# Mutating a minibinder against PhnG

The target is protein PhnG from Bacteroidota.

Target sequence: MQDQDYILCECELQLLEAFVVTLETTVEVQLVKQPALCMTMIQAEDSVEFQPFYLGEALTTECELLVNGTRGIGICLGDEPVRAYCIAFIDAYSQLSDVPMQPVADFLSQQAAIIEHNAKIENDLILRTKVDFKLMEQD

Starting minibinder: SSRFARALRLGLKQAKSATGDSEIVAEILRRAEEIQPDLEADASEEVVERVAEVFREYLPNNSDAADLFLYVWNN

Predicted structure:
């Protein structure tokens, strides 16, 4: 299965929200840190000197909450408050021991399949329209 | 869900988290329904601002719910 964070960041927001709403009726949610924009410095380590260096900044939306007292955290690129909330919710929900996990597994599997299908369609289009590198340089 | 309903839902969740009081949340929802009877319909900016004021009326010492409602509506 594709990584949960990847799937939840890539899936259609309307489908994600609708799924989360179906689960919300069975649990208690408390926002600890409501969805908000964050500016994160992107760091890397120099492979020669092992010193940090900075690549730039990324805009993220971050949310922290409790589901039945269990903490979940959602982070996504860009300005997407609802997506950050939904990711945090599923992160917390998936850690619970007394709720059905099959609906989450099914949703993630369904979304992974959709994402994979769309990627295949896009790749096929790229291959059909791909231009030789030498031909592109002539232009 | 409509853009308005989505924003209202998250605002109400913050109101519940801030107060722990389901009756306050129910009051805010009822007032919002007086302003916009069909929560799934398109909302004007005037409707949105009136609903934000309802959050502020019931939560005068904590603007987080009104702020989240407006943030979600704008995105």
């Amino acid at each position: 299965m594709q990584d949960q964070d990847y799937i939840l960041c890539e899936c259609e927001l309307q489908l994600l929200e609708a799924f989360v709403v179906t689960l919300e009726t069975t649990v208690e949610v408390q926002l600890v840190k409501q969805p908000a924009l964050c500016m994160t410095m992107i760091q890397a380590e120099d492979s020669v000197e092992f010193q940090p260096f900075y690549l730039g900044e990324a805009l993220t939306t971050e949310c922290e909450l409790l589901v039945n007292g269990t903490r979940g955290i959602g982070i996504c690129l860009g300005d997407e408050p609802v997506r950050a909330y939904c990711i945090a919710f599923i992160d917390a929900y998936s850690q619970l021991s007394d709720v059905p996990m099959q609906p989450v597994a099914d949703f993630l599997s369904q979304q992974a399949a959709i994402i994979e299908h769309n990627a295949k369609i896009e790749n096929d289009l790229i291959l059909r329209t791909k231009v030789d590198f030498k031909l592109m340089e002539q232009d | 869900s409509s853009r308005f309903a989505r924003a209202l839902r998250l605002g109400l969740k913050q109101a519940k988290s801030a107060t722990g009081d389901s009756e306050i949340v129910a009051e805010i929802l009822r007032r919002a329904e007086e302003i916009q009877p069909d929560l799934e319909a398109d909302a004007s900016e005037e409707v949105v601002e009136r609903v934000a004021e309802v959050f502020r009326e019931y939560l005068p010492n904590n603007s987080d719910a009104a702020d989240l409602f407006l943030y979600v509506w704008n995105n």

Every structure and binding outcome here is a computational prediction, not an assay result.

## D64E

Consider D64E in helix 4, where the binder's D64 makes a backbone hydrogen bond to target Q34. Does it raise, lower, or preserve predicted binding?

It roughly preserves it. E64 makes the same bond, probably because a backbone contact depends little on side-chain length. The starting design remains the incumbent, the best so far, from which each variant is made.

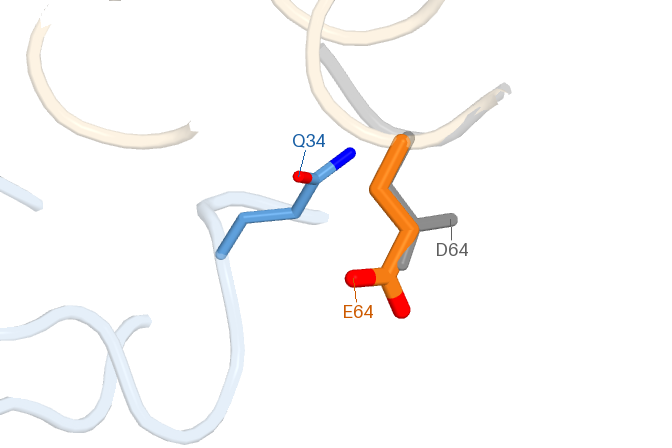
D64E beside target Q34, with the old side chain gray, the new one orange and the target blue. These views use one predicted model apiece and draw its polar contacts as dashes; the discussion ignores those that don't recur across predictions.

## R6K

In helix 1, binder R6 forms a salt bridge with target E17 and rests against E17 and V82. Relative to the incumbent, would R6K be expected to raise or lower binding?

Neither; binding likely stays about the same, and R6 remains. Lysine keeps the E17 interactions but leaves V82, suggesting that this contact is dispensable here.

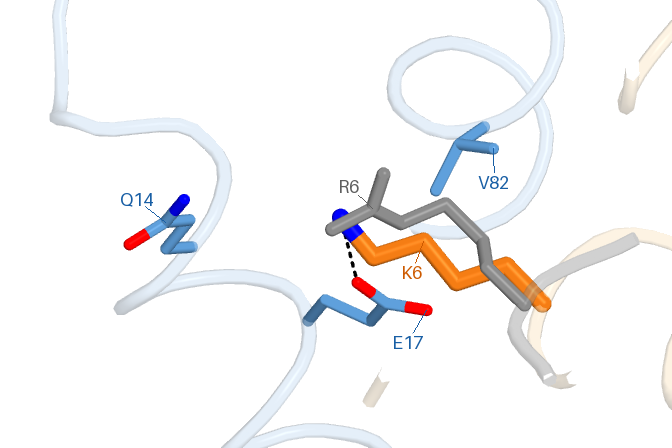
R6K with target Q14, E17 and V82.

## V72M

Binder V72, in helix 4, touches target P81. Up, down, or flat: where does V72M send predicted binding?

Down. The variant has no reliably modelled placement on the target. A compact valine may fit against the proline ring better than a long, flexible methionine.

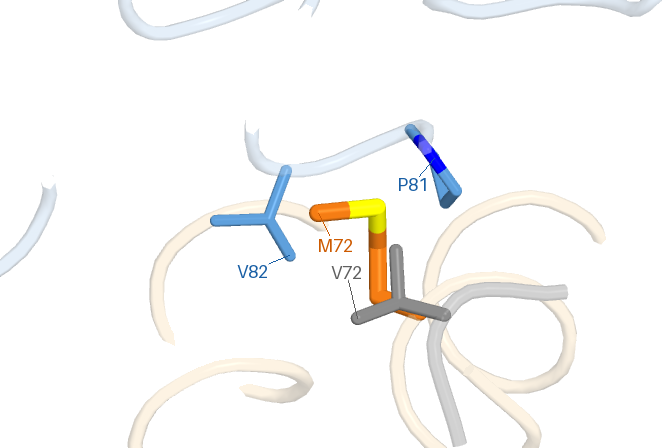
V72M with target P81 and V82.

## R9L/L10V

Consider R9L/L10V in helix 1. Binder R9 forms salt bridges with target E17 and E24 and touches V21, while binder L10 lies against target V82 and Y85. Is predicted binding raised, lowered, or preserved?

Lowered, sharply, and the binding geometry becomes uncertain. Lost charge pairing and a shorter hydrophobic reach could both contribute, but this variant cannot separate them.

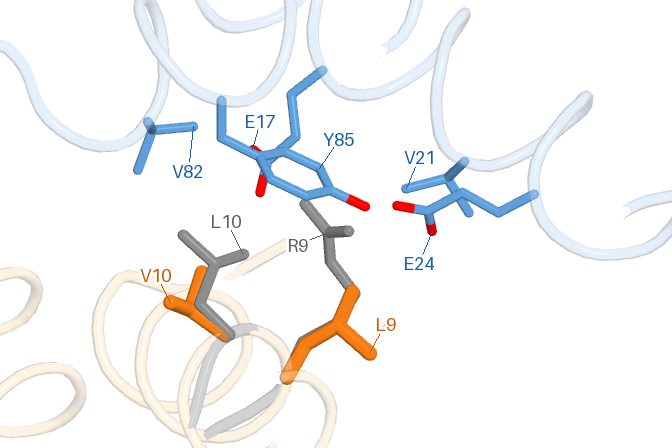
R9L/L10V overlaid on the incumbent's pose, with target E17, V21, E24, V82 and Y85.

## A65I

Binder A65, in helix 4, has no lasting contact with the target. Would you expect A65I to raise or lower binding?

Lower it, most likely, and by a lot. No dependable complex emerges, and the contacts do not explain why. Perhaps the branched isoleucine crowds the binder's own fold.

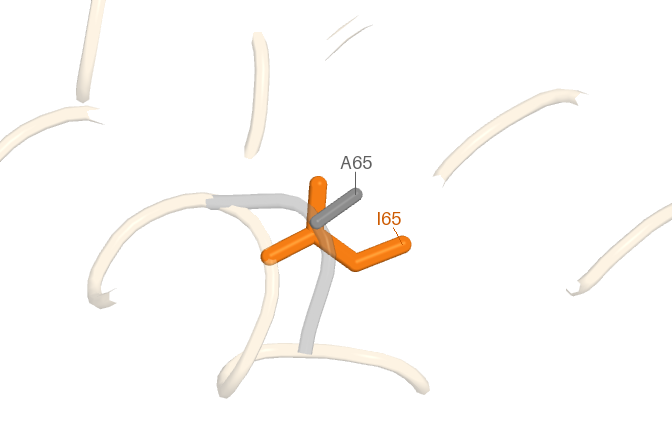
A65I, with no target residue near enough to draw.

## R9M

R9M replaces the binder arginine that touches target V21 and pairs with E17 and E24. Does predicted binding go up, go down, or stay flat?

Down. M9 holds no consistent contact with the target. Methionine is long but neutral, so the charge probably matters beside these two glutamates.

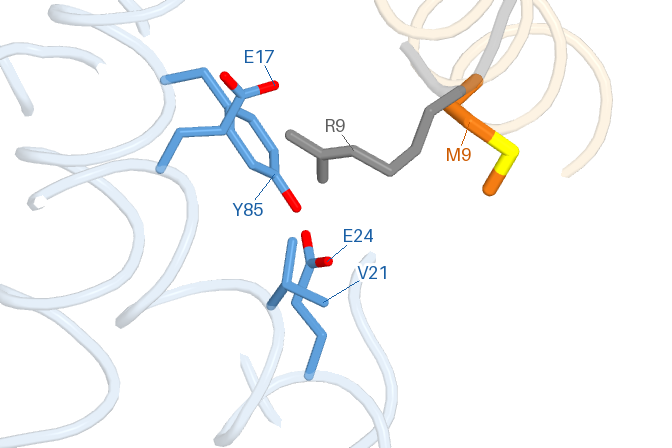
R9M with target E17, V21, E24 and Y85.

## S17V/L68I

Consider S17V/L68I. Binder S17, in helix 1, touches target Q30 and L31 and hydrogen-bonds to the L31 backbone. Binder L68, in helix 4, sits against target Q34 and P35. Does the pair raise, lower, or preserve predicted binding?

It lowers it greatly, leaving no trustworthy pose. Valine lacks serine's hydrogen-bonding hydroxyl and isoleucine branches differently from leucine, so either mutation might be responsible.

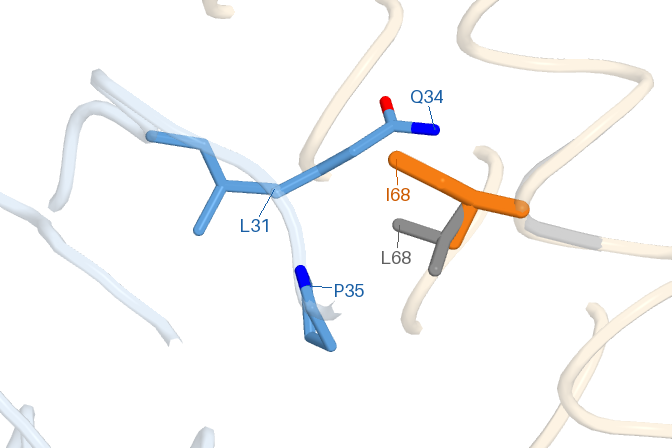
L68I from the double variant, overlaid on the incumbent's pose, with target L31, Q34 and P35.

## L68I

Now L68I comes alone, changing the leucine that meets target Q34 and P35. Relative to the incumbent, should we expect stronger or weaker binding?

Much weaker, most likely, again with an uncertain pose. Moving the branch toward the backbone may spoil the fit or strain the helix. Since L68I suffices for a large loss, the effect of S17V remains unknown.

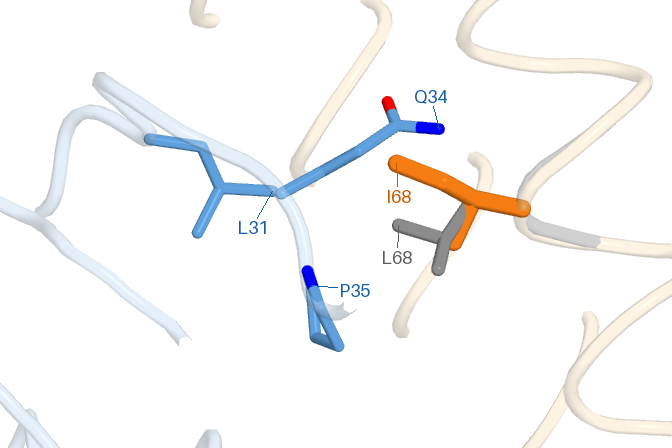
L68I overlaid on the incumbent's pose, with target L31, Q34 and P35.

## L68W

L68W puts a large aromatic ring where leucine touches target Q34 and P35. Is predicted binding up, down, or flat?

Far down. The binder cannot be placed with confidence, perhaps because tryptophan overfills the space leucine occupies.

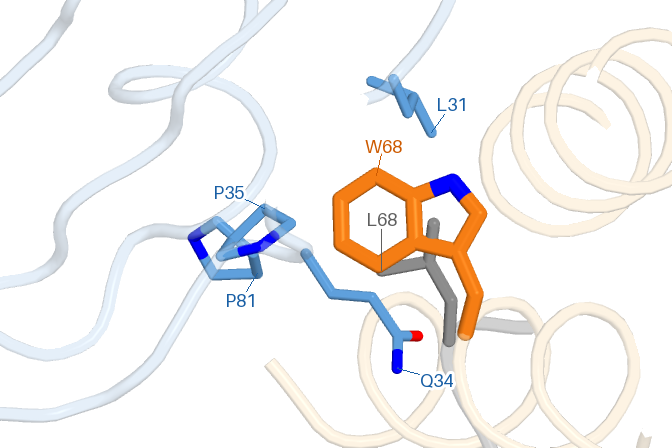
L68W with target L31, Q34, P35 and P81.

## Q14I

Consider Q14I in helix 1, where binder Q14 leans on target L31 and Q34. Does it raise, lower, or preserve modelled binding?

It lowers it steeply, and no new contacts can be trusted. Despite the neighbouring target leucine, this site may need glutamine's slim shape or polar tip.

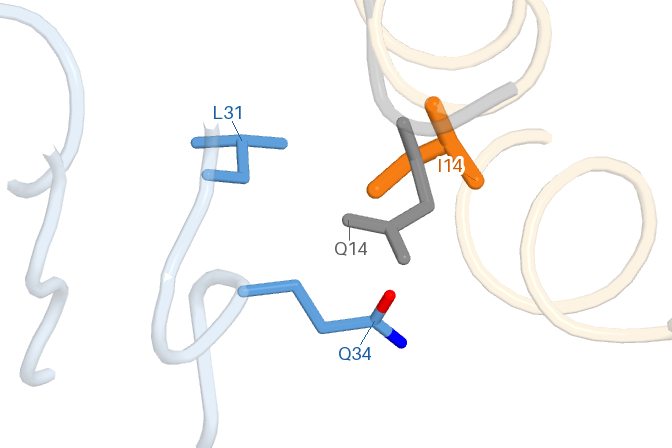
Q14I with target L31 and Q34.

## A65S/N75Y

Binder A65 has no steady target partner, while N75, in the binder's terminal loop, touches target P81. Would A65S/N75Y be expected to raise or lower binding?

Lower it, most likely. S65 still has no partner, and Y75 spreads over target D79, E80 and P81. That wider contact does not explain the loss, which could come from either mutation.

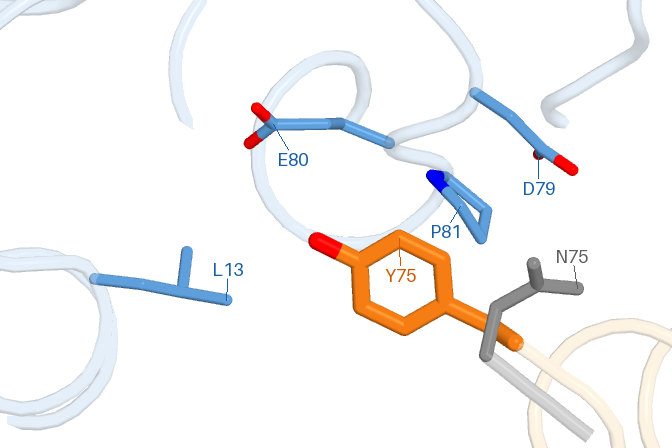
N75Y with target L13, D79, E80 and P81.

## Q14F

Q14F replaces the binder glutamine lying against target L31 and Q34 with phenylalanine. Up, down, or flat for predicted binding?

Down by a wide margin, with no settled pose. Both a branched and an aromatic hydrophobe fare badly, suggesting that shape or polarity matters more here than added nonpolar surface.

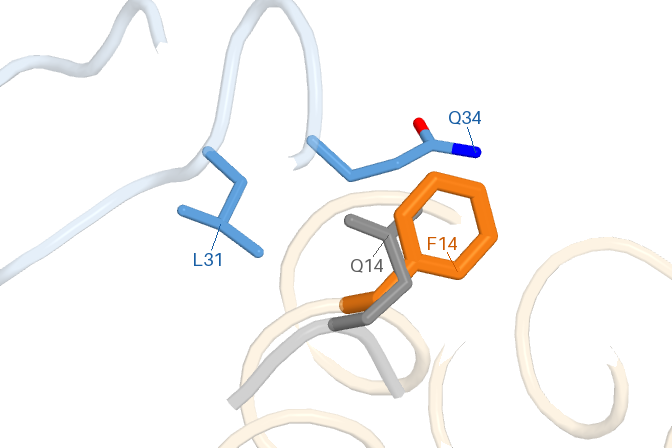
Q14F with target L31 and Q34.

## L68Q

Consider L68Q, which offers target Q34 and P35 an amide in place of leucine. Is computed binding raised, lowered, or preserved?

Greatly lowered, and the complex is poorly defined. Together with L68I and L68W, this suggests that the site needs both leucine's shape and its nonpolar character.

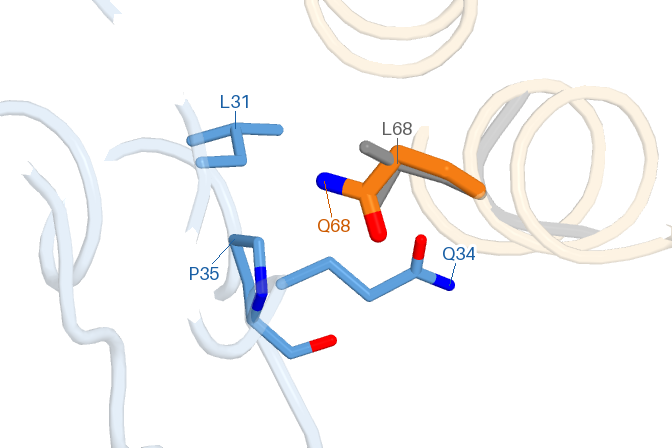
L68Q overlaid on the incumbent's pose, with target L31, Q34 and P35.

## K13E/L68S

Binder K13, in helix 1, forms a salt bridge with target E24 and lies on Y85; binder L68 meets target Q34 and P35. Would you expect K13E/L68S to raise or lower binding?

Lower it, most likely, and severely. No convincing pose appears. The new glutamate may repel target E24, but given the other mutations at position 68, the small, polar serine could account for the loss alone.

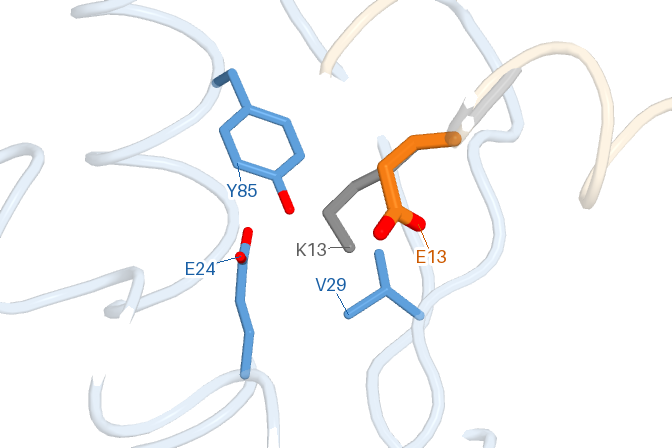
K13E overlaid on the incumbent's pose, with target E24, V29 and Y85.

## R6Q

The incumbent is still the starting design, whose R6 pairs with target E17 and touches V82. Up, down, or flat: how does R6Q affect predicted binding?

Up, and this variant becomes the incumbent. Q6 hydrogen-bonds to target E17 and rests against both E17 and V82. Since lysine keeps the charge without any gain, a shorter, neutral side chain that reaches both partners may simply fit better.

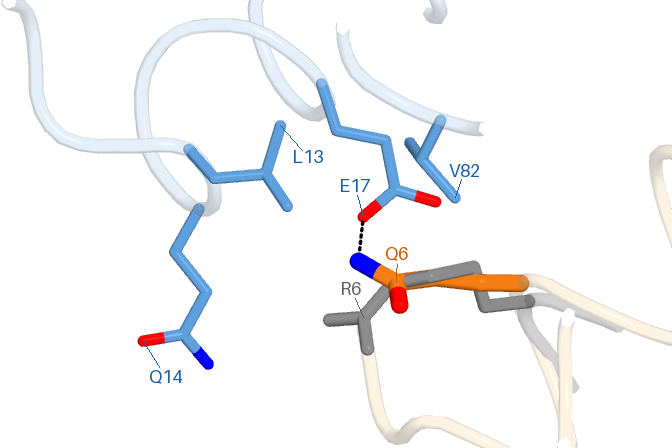
R6Q with target L13, Q14, E17 and V82.

## Q36N/V47T

Consider adding Q36N/V47T. Neither binder residue, Q36 in a loop or V47 in helix 3, consistently touches the target. Does the pair raise, lower, or preserve predicted binding?

It raises it, and both mutations join R6Q in the incumbent. N36 and T47 make no lasting target contacts either, so the interface offers no explanation. An effect on the binder's fold is possible, but neither mutation can be credited alone.

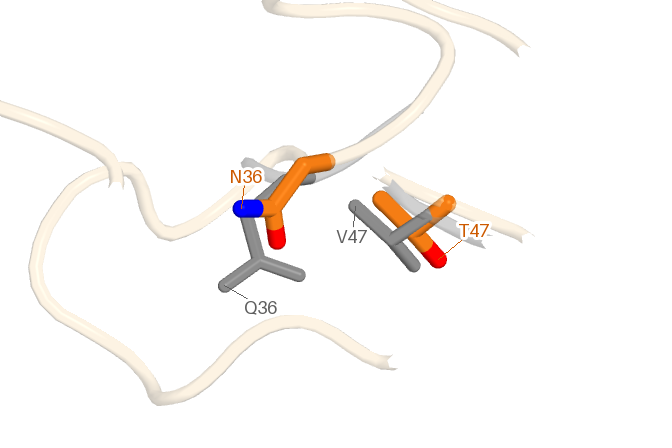
Q36N/V47T, with no target residue near enough to draw.

## K13I

K13I replaces the binder lysine that pairs with target E24 and rests on Y85. Relative to the incumbent, would it be expected to raise or lower binding?

Raise it, most likely, and the mutation is kept. I13 gives up the salt bridge and nestles against target L31 and Y85. Elsewhere, binder R9 gains packing against target E17 and binder Y71 against target P35, while binder S1 loses a backbone hydrogen bond to target E17. Covering the leucine and tyrosine is plausibly worth more than the charge pair.

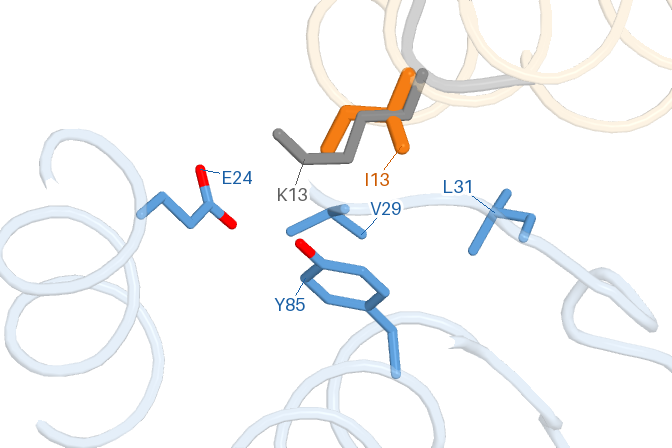
K13I with target E24, V29, L31 and Y85.

## R6Q/K13I/Q36N/V47T

The best design overall carries these four mutations. It is predicted to bind far better than the start, with a confidently modelled interface.

Final sequence: SSRFAQALRLGLIQAKSATGDSEIVAEILRRAEEINPDLEADASEETVERVAEVFREYLPNNSDAADLFLYVWNN

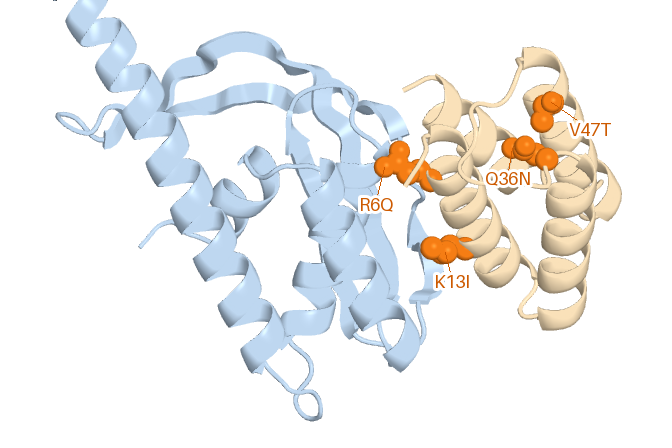
The final complex, with the target pale blue, the binder pale orange and the R6Q/K13I/Q36N/V47T side chains as orange spheres.

So what does this target want? Along binder helix 1, the predictions favor glutamine at 6 to hydrogen-bond with target E17, arginine at 9 to pair with E17 and E24, and hydrophobic side chains at 10 and 13 to cover target V82, Y85 and L31. They also favor keeping binder Q14 against target L31. Binder K16 pairs with target E28, and binder S17 bonds to the target's L31 backbone, though neither is tested alone.

Along helix 4, they favor leucine at 68 against target Q34 and P35, and compact valine at 72 against P81. Position 64 accepts either acidic residue. Binder Y71, never mutated, hydrogen-bonds to target D79 and touches P35 and P81.

The predictions argue against removing the charge at binder position 9, putting bulky hydrophobes at 14 or 65, lengthening the side chain at 72, or replacing L68, even with its isomer isoleucine.